# Reading a nanobody interface on TPD1 protein homolog 1A-like

A glutamine on a strand of the target stands out at this binding site, with charged side chains on one hand and a patch of aromatic residues on the other. The target is TPD1 protein homolog 1A-like, from flowering plants (Mesangiospermae), and the binder is a 125-residue nanobody. Every structure and outcome here comes from computation, not from an assay.

Target sequence: MAAALKFFYAILILGILGKGCCHCDINSIVISQHQTEHVVNGKPEFEVEVKNNCICTQENVRFSCVGFSSIEEVDPSIFRKEGNTCLLNNGEYFYGFTTIQFKYAWDTHFDLKPIDSVIACS

Starting nanobody: EVQLVESGGGLVQPGGSLRLSCAASGFTVSRYPMAWFRQAPGKEREGVSGIGTSPDSTYYADSVKGRFTISSDNAKNTVYLQMNSLRPEDTAVYYCARLKFFFDGGSPPPGSVYWGKGTLVTVSS

Backbone model:
């Protein structure tokens, strides 16, 4: 009973996610990060993965990134601070279902949250 | 300036092994997705294997799974492709690539790739 119920929940969740993936907005930008095994000049390193979990291209993707700084250089064409927000991919096309990865190093991780984008579906 | 220099290609008999190297300069390989592509005569360039910025993030085309292994050496800023159990259909020019997006088997978007010059692998008796 319990194992069969968990299996049914997993099937329902996958079915709902499949139907819900047709709607694209900023919430389709999924970000995760984890600490790597490396230390850069005495600061922990973090790896960030950003996925556009939607069929539509998004552009001008921005994150809230209050206080973002890194002792390890982050390619500014991939992720850079502009005032109080950070711009992903130089504002260029972030194609559907693709993943951007970058690393930074600082005393602690930053709370990087997607806040804005432009949907480029025609 | 971004440069990718492939080496390790050559003539090898079927069943043999080669290790390709891609020496990178102008960037740190562990900070970008990297991949190997190949192009056989008269064929379109196809993706072979990719490695992400995490060492656990790897991809292999079905035609090479279990025979080829991609790896990186951060100290040498170099990406490797270990090719075992080589077959005549593996004959191609092999290209190292720095990508913007993690390689998962799809065609990389135009303008998102830095290509090396390639190294020829010939598998023939």
């Amino acid at each position: 009973m319990a194992a069969a119920l968990k299996f049914f929940y997993a099937i329902l969740i996958l079915g709902i996610l499949g139907k819900g993936c047709c709607h694209c907005d900023i919430n389709s930008i999924v970000i995760s990060q984890h600490q790597t095994e490396h230390v850069v000049n005495g600061k922990p390193e973090f790896e960030v993965e950003v996925k556009n979990n939607c069929i539509c291209t998004q552009e001008n993707v921005r994150f809230s990134c209050v206080g973002f700084s890194s002792i390890e250089e982050v390619d500014p064409s991939i992720f850079r601070k502009e005032g109080n927000t950070c711009l992903l991919n130089n504002g260029e096309y972030f194609y559907g279902f693709t993943t951007i990865q970058f690393k930074y190093a600082w005393d602690t991780h930053f709370d990087l949250k997607p806040i804005d984008s432009v949907i480029a579906c025609s | 300036e971004v440069q990718l220099v492939e080496s390790g290609g050559g003539l090898v008999q079927p069943g043999g092994s080669l290790r390709l190297s891609c020496a990178a300069s102008g960037f740190t390989v562990s900070r970008y997705p990297m991949a190997w592509f190949r192009q056989a005569p008269g064929k379109e360039r196809e993706g072979v294997s990719g490695i992400g910025t995490s060492p656990d993030s790897t991809y292999y085309a079905d035609s090479v799974k279990g025979r080829f292994t991609i790896s990186s050496d951060n100290a040498k800023n170099t990406v490797y492709l270990q090719m075992n159990s080589l077959r005549p259909e593996d004959t191609a020019v092999y290209y190292c690539a720095r990508l913007k997006f993690f390689f998962d088997g799809g065609s990389p978007p135009p303008g998102s790739v830095y290509w090396g010059k390639g190294t020829l692998v010939t598998v023939s008796s």

Numbering runs sequentially along each chain, without an antibody scheme, and the glutamine is target Q101. Each variant is built from the best design so far, called the reference, and compared with it.

## CDR2 and CDR3 along the target strands

What word describes the binding consequence of T53P, in the binder's CDR2 loop?

Result: Decline, and the predicted drop is large. Binder T53 hydrogen-bonds to target E47 and Q101 and rests against Q101, while its backbone bonds to target Q101 and K103. With proline, the complex cannot be modelled reliably. Proline has neither a hydroxyl nor a backbone NH, so it probably cannot sustain this network.

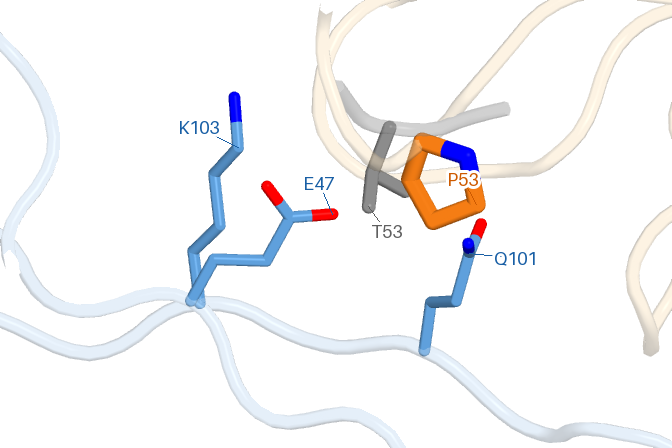
T53P laid onto the earlier design's pose, with the old side chain in gray, the new one in orange and target E47, Q101 and K103 in blue. The close-ups each come from a single predicted structure, whose polar contacts are dashed; a bond that most other predictions lack is treated as absent in the text.

What is F103W, in CDR3, likely to do to binding?

Result: Likely enhance it. Neither ring makes a lasting contact with the target, and binder R31 loses a hydrogen bond to the backbone of target E73, so the contacts do not explain the gain. F103W is carried forward in the reference.

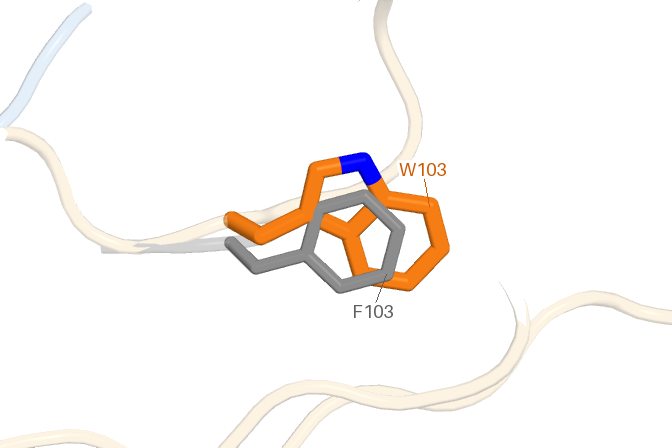
F103W, with no target residue close enough to be drawn.

## CDR1, CDR3 and the charged residues of the site

What does Y32F/D104S do to the interaction with the target?

Result: It is predicted to loosen it greatly. In the reference, binder Y32 lies against target D75 and hydrogen-bonds to it, while binder D104 only grazes target F97. The variant has no dependable placement. Removing the hydroxyl that can bond to aspartate is a plausible cause, but the two mutations are not tested apart.

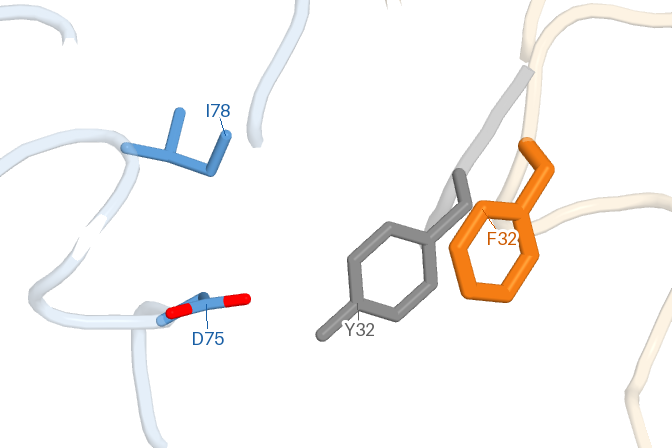
Y32F beside target D75 and I78.

Does S30P/Y32V, a pair within CDR1, leave binding unchanged?

Result: No, predicted binding goes far down. The backbone of binder S30 bonds to target K103 in the reference, whereas the variant's position on the target is uncertain. Proline may distort that backbone, and valine lacks tyrosine's reach and hydroxyl for target D75. Either could be responsible.

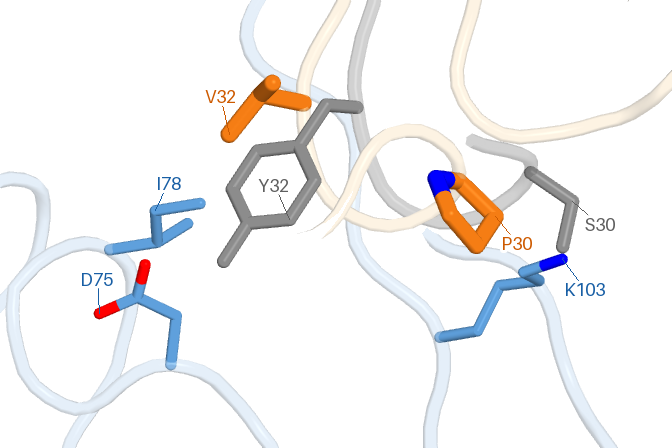
Y32V and S30P with target D75, I78 and K103.

What follows for binding from S30R/K100N?

Result: Decline, a steep one in the prediction. Binder K100, in CDR3, forms a salt bridge with target E92 and both touches and hydrogen-bonds to target N89. The variant yields no trustworthy complex. Asparagine is shorter and neutral, so it cannot keep the salt bridge, and arginine at binder position 30 may be repelled by target K103.

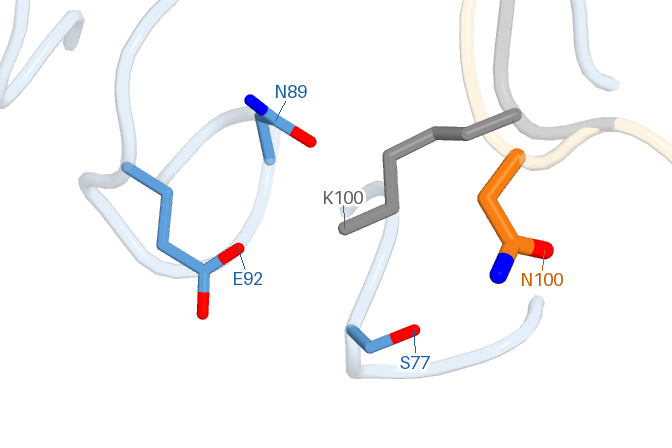
K100N laid onto the earlier design's pose, with target S77, N89 and E92.

## Around target Q101 and the aromatic patch

What is binder F102Y likely to do to binding?

Result: Likely diminish it. This CDR3 residue keeps its backbone-to-backbone hydrogen bond with target T99, and tyrosine adds packing against target T99 and Q101. Binder R31 regains its bond to target E73, but the backbone of binder S54 loses its bond to target E47. The added hydroxyl may disturb how the neighbouring CDR2 sits.

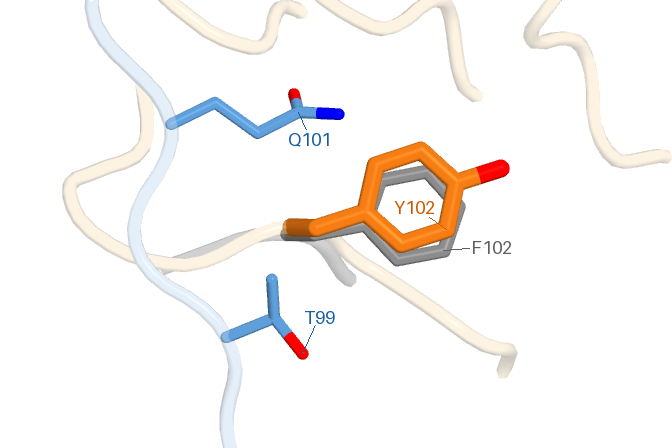
F102Y with target T99 and Q101.

How does S30A/G52T affect the interaction?

Result: It loosens the modelled interaction sharply. Binder A30 only brushes target K103, without the former backbone bond. Binder T52 presses on target Q101, which glycine hardly reached, while binder T53 loses its packing there and its backbone bond to target K103. Binder Y32 also stops packing against target D75. Extra bulk at position 52 may displace both loops, though S30A could contribute.

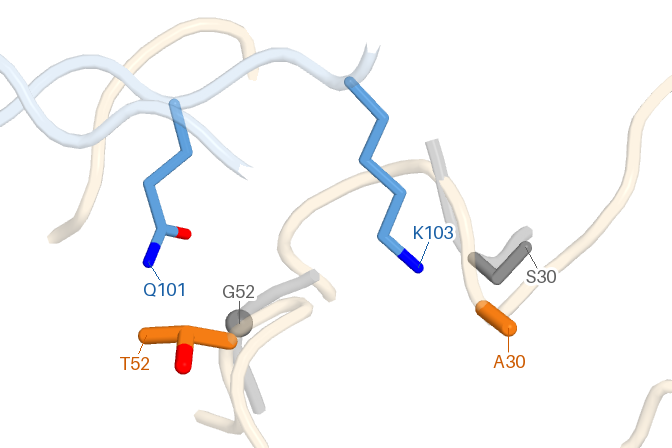
S30A and G52T with target Q101 and K103.

Is binding the same after F101Q, in CDR3?

Result: No, computed binding falls a long way. Binder F101 nestles among target F94, Y95, T98 and I100, and with glutamine no convincing arrangement emerges. A flexible polar amide is probably a poor substitute for a flat, nonpolar ring on this largely hydrophobic patch.

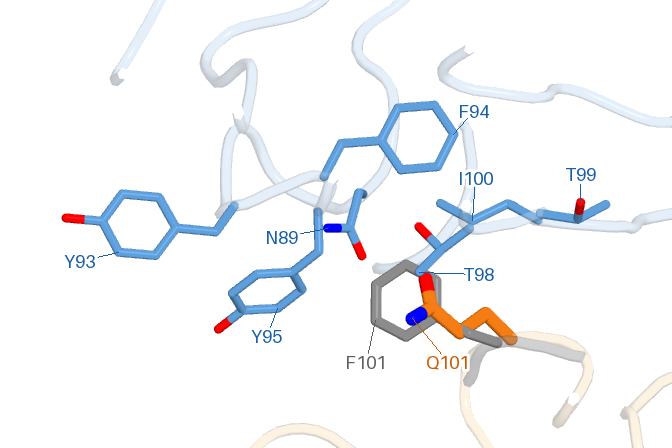
F101Q laid onto the earlier design's pose, among target residues including F94, Y95, T98 and I100.

## CDR1 and CDR3 against the target's loops and strand

Which word sums up the effect of R31S on binding?

Result: Improvement, as predicted by the computation. Binder R31 lies against target E72 and forms a salt bridge with it, whereas serine has no stable partner. Meanwhile binder T53 gains packing against target K103. An exposed salt bridge can be worth little, and dropping this one may let CDR2 settle closer. The reference now carries R31S/F103W.

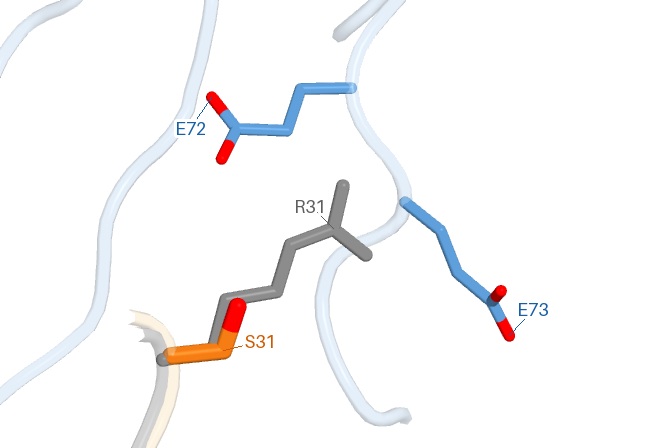
R31S with target E72 and E73.

What is F102Y likely to do on this reference?

Result: Likely diminish binding, by a wide margin. The backbone bond to target T99 survives, but phenylalanine's packing against target Q101 is gone. Binder T53 loses its packing against target K103, and binder S54 again loses its bond to target E47. That repeated loss suggests that the mutation is felt in CDR2.

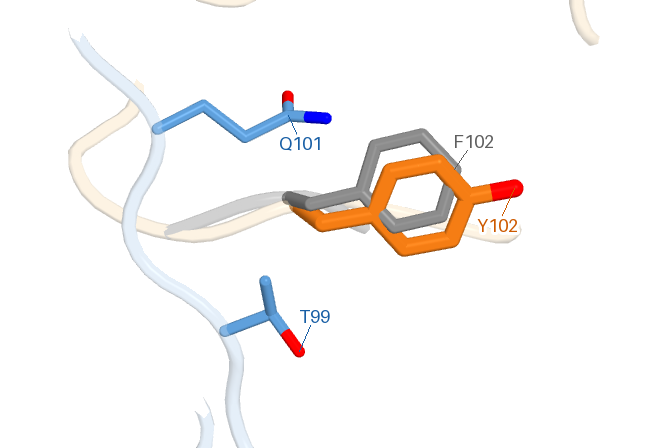
F102Y beside target T99 and Q101.

What does F101Q do to the interaction once R31S is present?

Result: It is expected to loosen it severely. Glutamine hydrogen-bonds to target T98 and the backbones of target Y93 and Y95, and still packs against target F94 and I100, but no longer against Y95 or T98. Elsewhere, binder D104 gains a salt bridge with target K51, and binder T53 gains a bond to target Q101 while losing packing against target K103. New polar bonds must repay the cost of shedding water, and these apparently fail to make up for the ring.

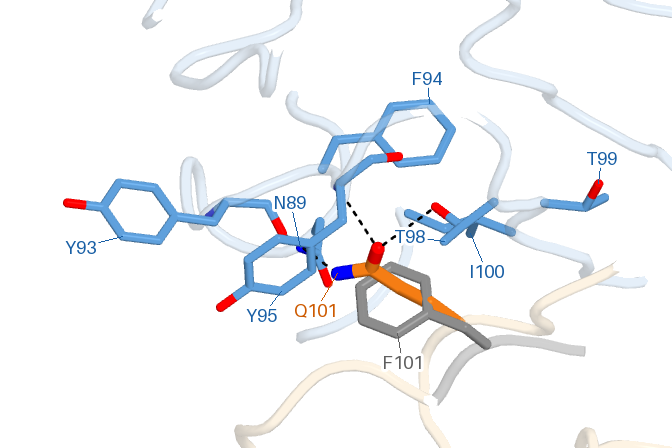
F101Q among target residues including Y93, F94, Y95, T98 and I100.

## CDR2 across from target E47 and Q101

Does T53P/T58I leave binding unchanged?

Result: No, predicted binding goes down. Binder P53 only skims target Q101 and K103, and threonine's hydrogen bonds vanish. Binder S30, S54 and K100 also lose bonds to target K103, E47 and N89, respectively. Binder position 58 makes no sustained contact before or after, so proline is the likelier cause.

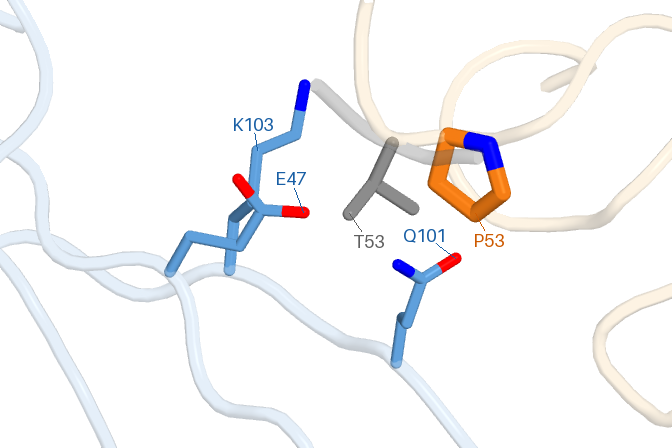
T53P with target E47, Q101 and K103.

What verdict describes binding after T53P alone on the same reference?

Result: Decline, computed to be large. Binder T53 packs against target Q101 and K103 and bonds to both through its backbone, whereas the proline variant cannot be placed with any certainty. Proline therefore needs no help from T58I to do harm.

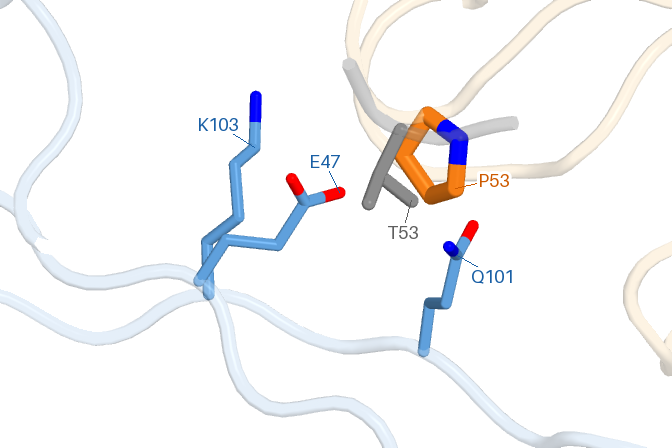
T53P beside target E47, Q101 and K103.

What is G52L likely to do to binding?

Result: Likely diminish it greatly. Binder G52 just reaches target Q101, and the leucine variant gives no reliable bound structure. Together with S30A/G52T, this suggests that there is little room for a side chain, or that the loop needs glycine's backbone freedom.

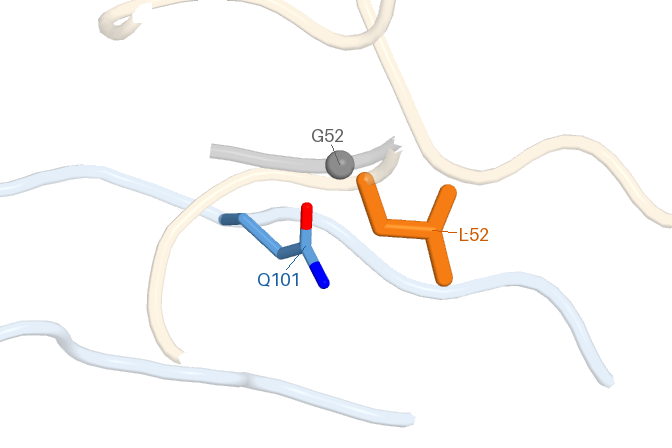
G52L laid onto the earlier design's pose, with target Q101.

What does T53I/S57R do to the interaction with the target?

Result: It is predicted to tighten it. Binder I53 packs across target E47, Q101, F102 and K103 and keeps the backbone bond to Q101. Threonine's bonds to target E47 and K103 are lost, as is the bond from binder S54 to E47. Binder S57 scarcely met target Q101, whereas the long, positive R57 forms a salt bridge with target E49. Broader packing, charge pairing or both may explain the gain. Both mutations join the reference.

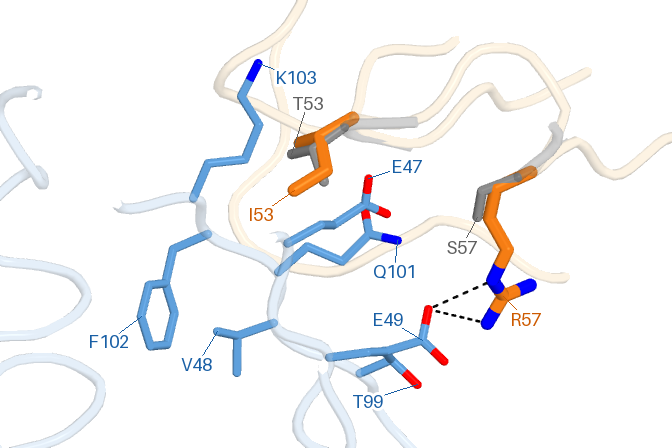
T53I and S57R among target residues including E47, E49, Q101, F102 and K103.

## The CDR3 aromatics and neighbouring CDR2

With this CDR2 in place, does F101Q leave binding as it is?

Result: No, modelled binding goes down. Glutamine touches the same target residues as the ring and hydrogen-bonds to target T98 and the backbones of Y93 and Y95. Binder K100 gains a bond to the backbone of target S77, while binder W103 bonds to the backbone of target G96 and leans on target F97. Even so, phenylalanine is preferred, which suggests that the kind of contact matters more here than the number.

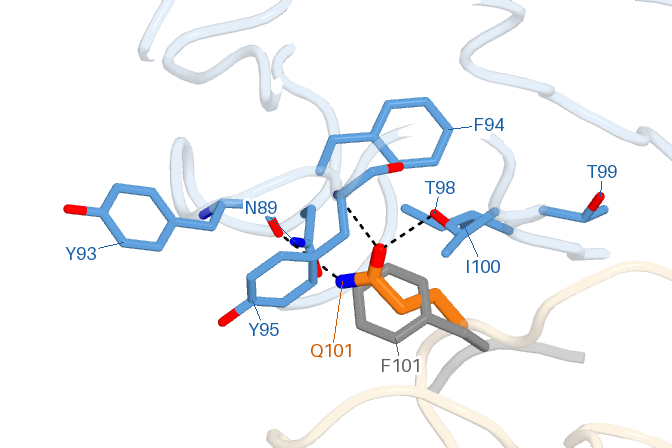
F101Q with target residues including Y93, F94, Y95, T98 and I100.

What is the binding consequence of I53P/F102Y?

Result: Decline, and a large one is predicted. Binder P53 packs only against target Q101, and its backbone bonds to target K103 instead of Q101. Binder Y102 keeps the contacts with target T99 and adds packing against Q101. Binder R57 gains a salt bridge with target E47, but binder D56 approaches the like charge of target E37, and binder K100 loses its bond to target N89. Proline and tyrosine each fare poorly alone on earlier references, so both probably contribute.

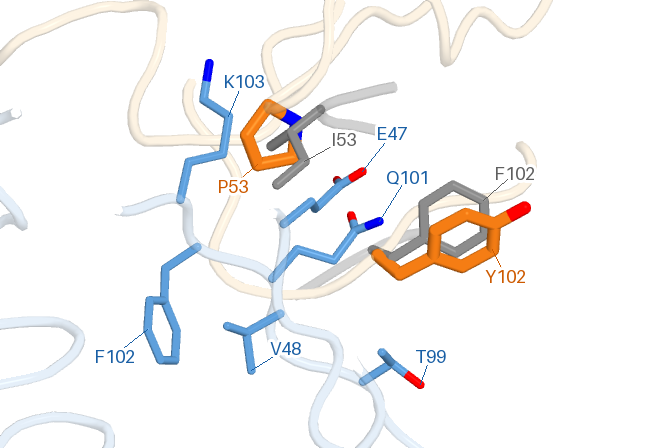
I53P and F102Y with target residues including E47, T99, Q101 and K103.

## The whole interface

The best design overall is R31S/T53I/S57R/F103W. It is predicted to bind far better than the starting nanobody, and its interface is modelled with confidence.

Final nanobody: EVQLVESGGGLVQPGGSLRLSCAASGFTVSSYPMAWFRQAPGKEREGVSGIGISPDRTYYADSVKGRFTISSDNAKNTVYLQMNSLRPEDTAVYYCARLKFFWDGGSPPPGSVYWGKGTLVTVSS

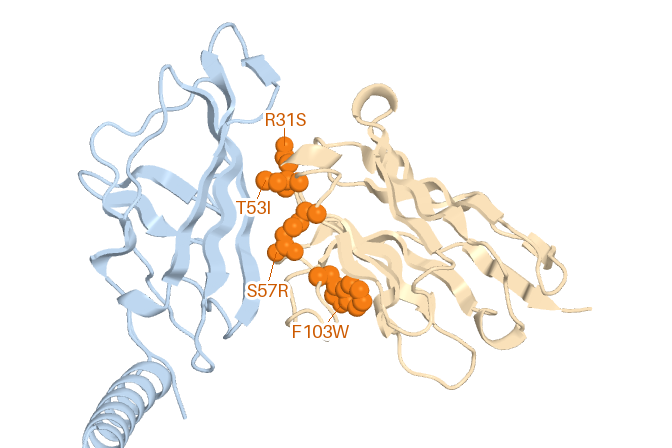
The whole final complex, with the target in pale blue, the binder in pale orange and the side chains that differ from the start as orange spheres.

In CDR3, the predictions favor phenylalanine at binder position 101, against target F94, Y95, T98 and I100, and at position 102, whose backbone pairs with target T99. Tryptophan is preferred at binder position 103, without a clear contact to explain it. The best design also keeps binder K100, a positive partner for target E92 and N89, and binder P109 against target Y95.

In CDR2, they favor glycine at position 52 and, as a pair, a branched nonpolar isoleucine at 53 over target Q101 and an arginine at 57 facing target E49. In CDR1, they favor serine over arginine at position 31. Binder S30 and Y32 supply hydrogen bonds to target K103 and D75, although these two positions, like K100, are mutated only in combinations.

The predictions argue against proline at binder position 53, bulk at 52, tyrosine at 102 and glutamine at 101, even when the new side chain adds contacts.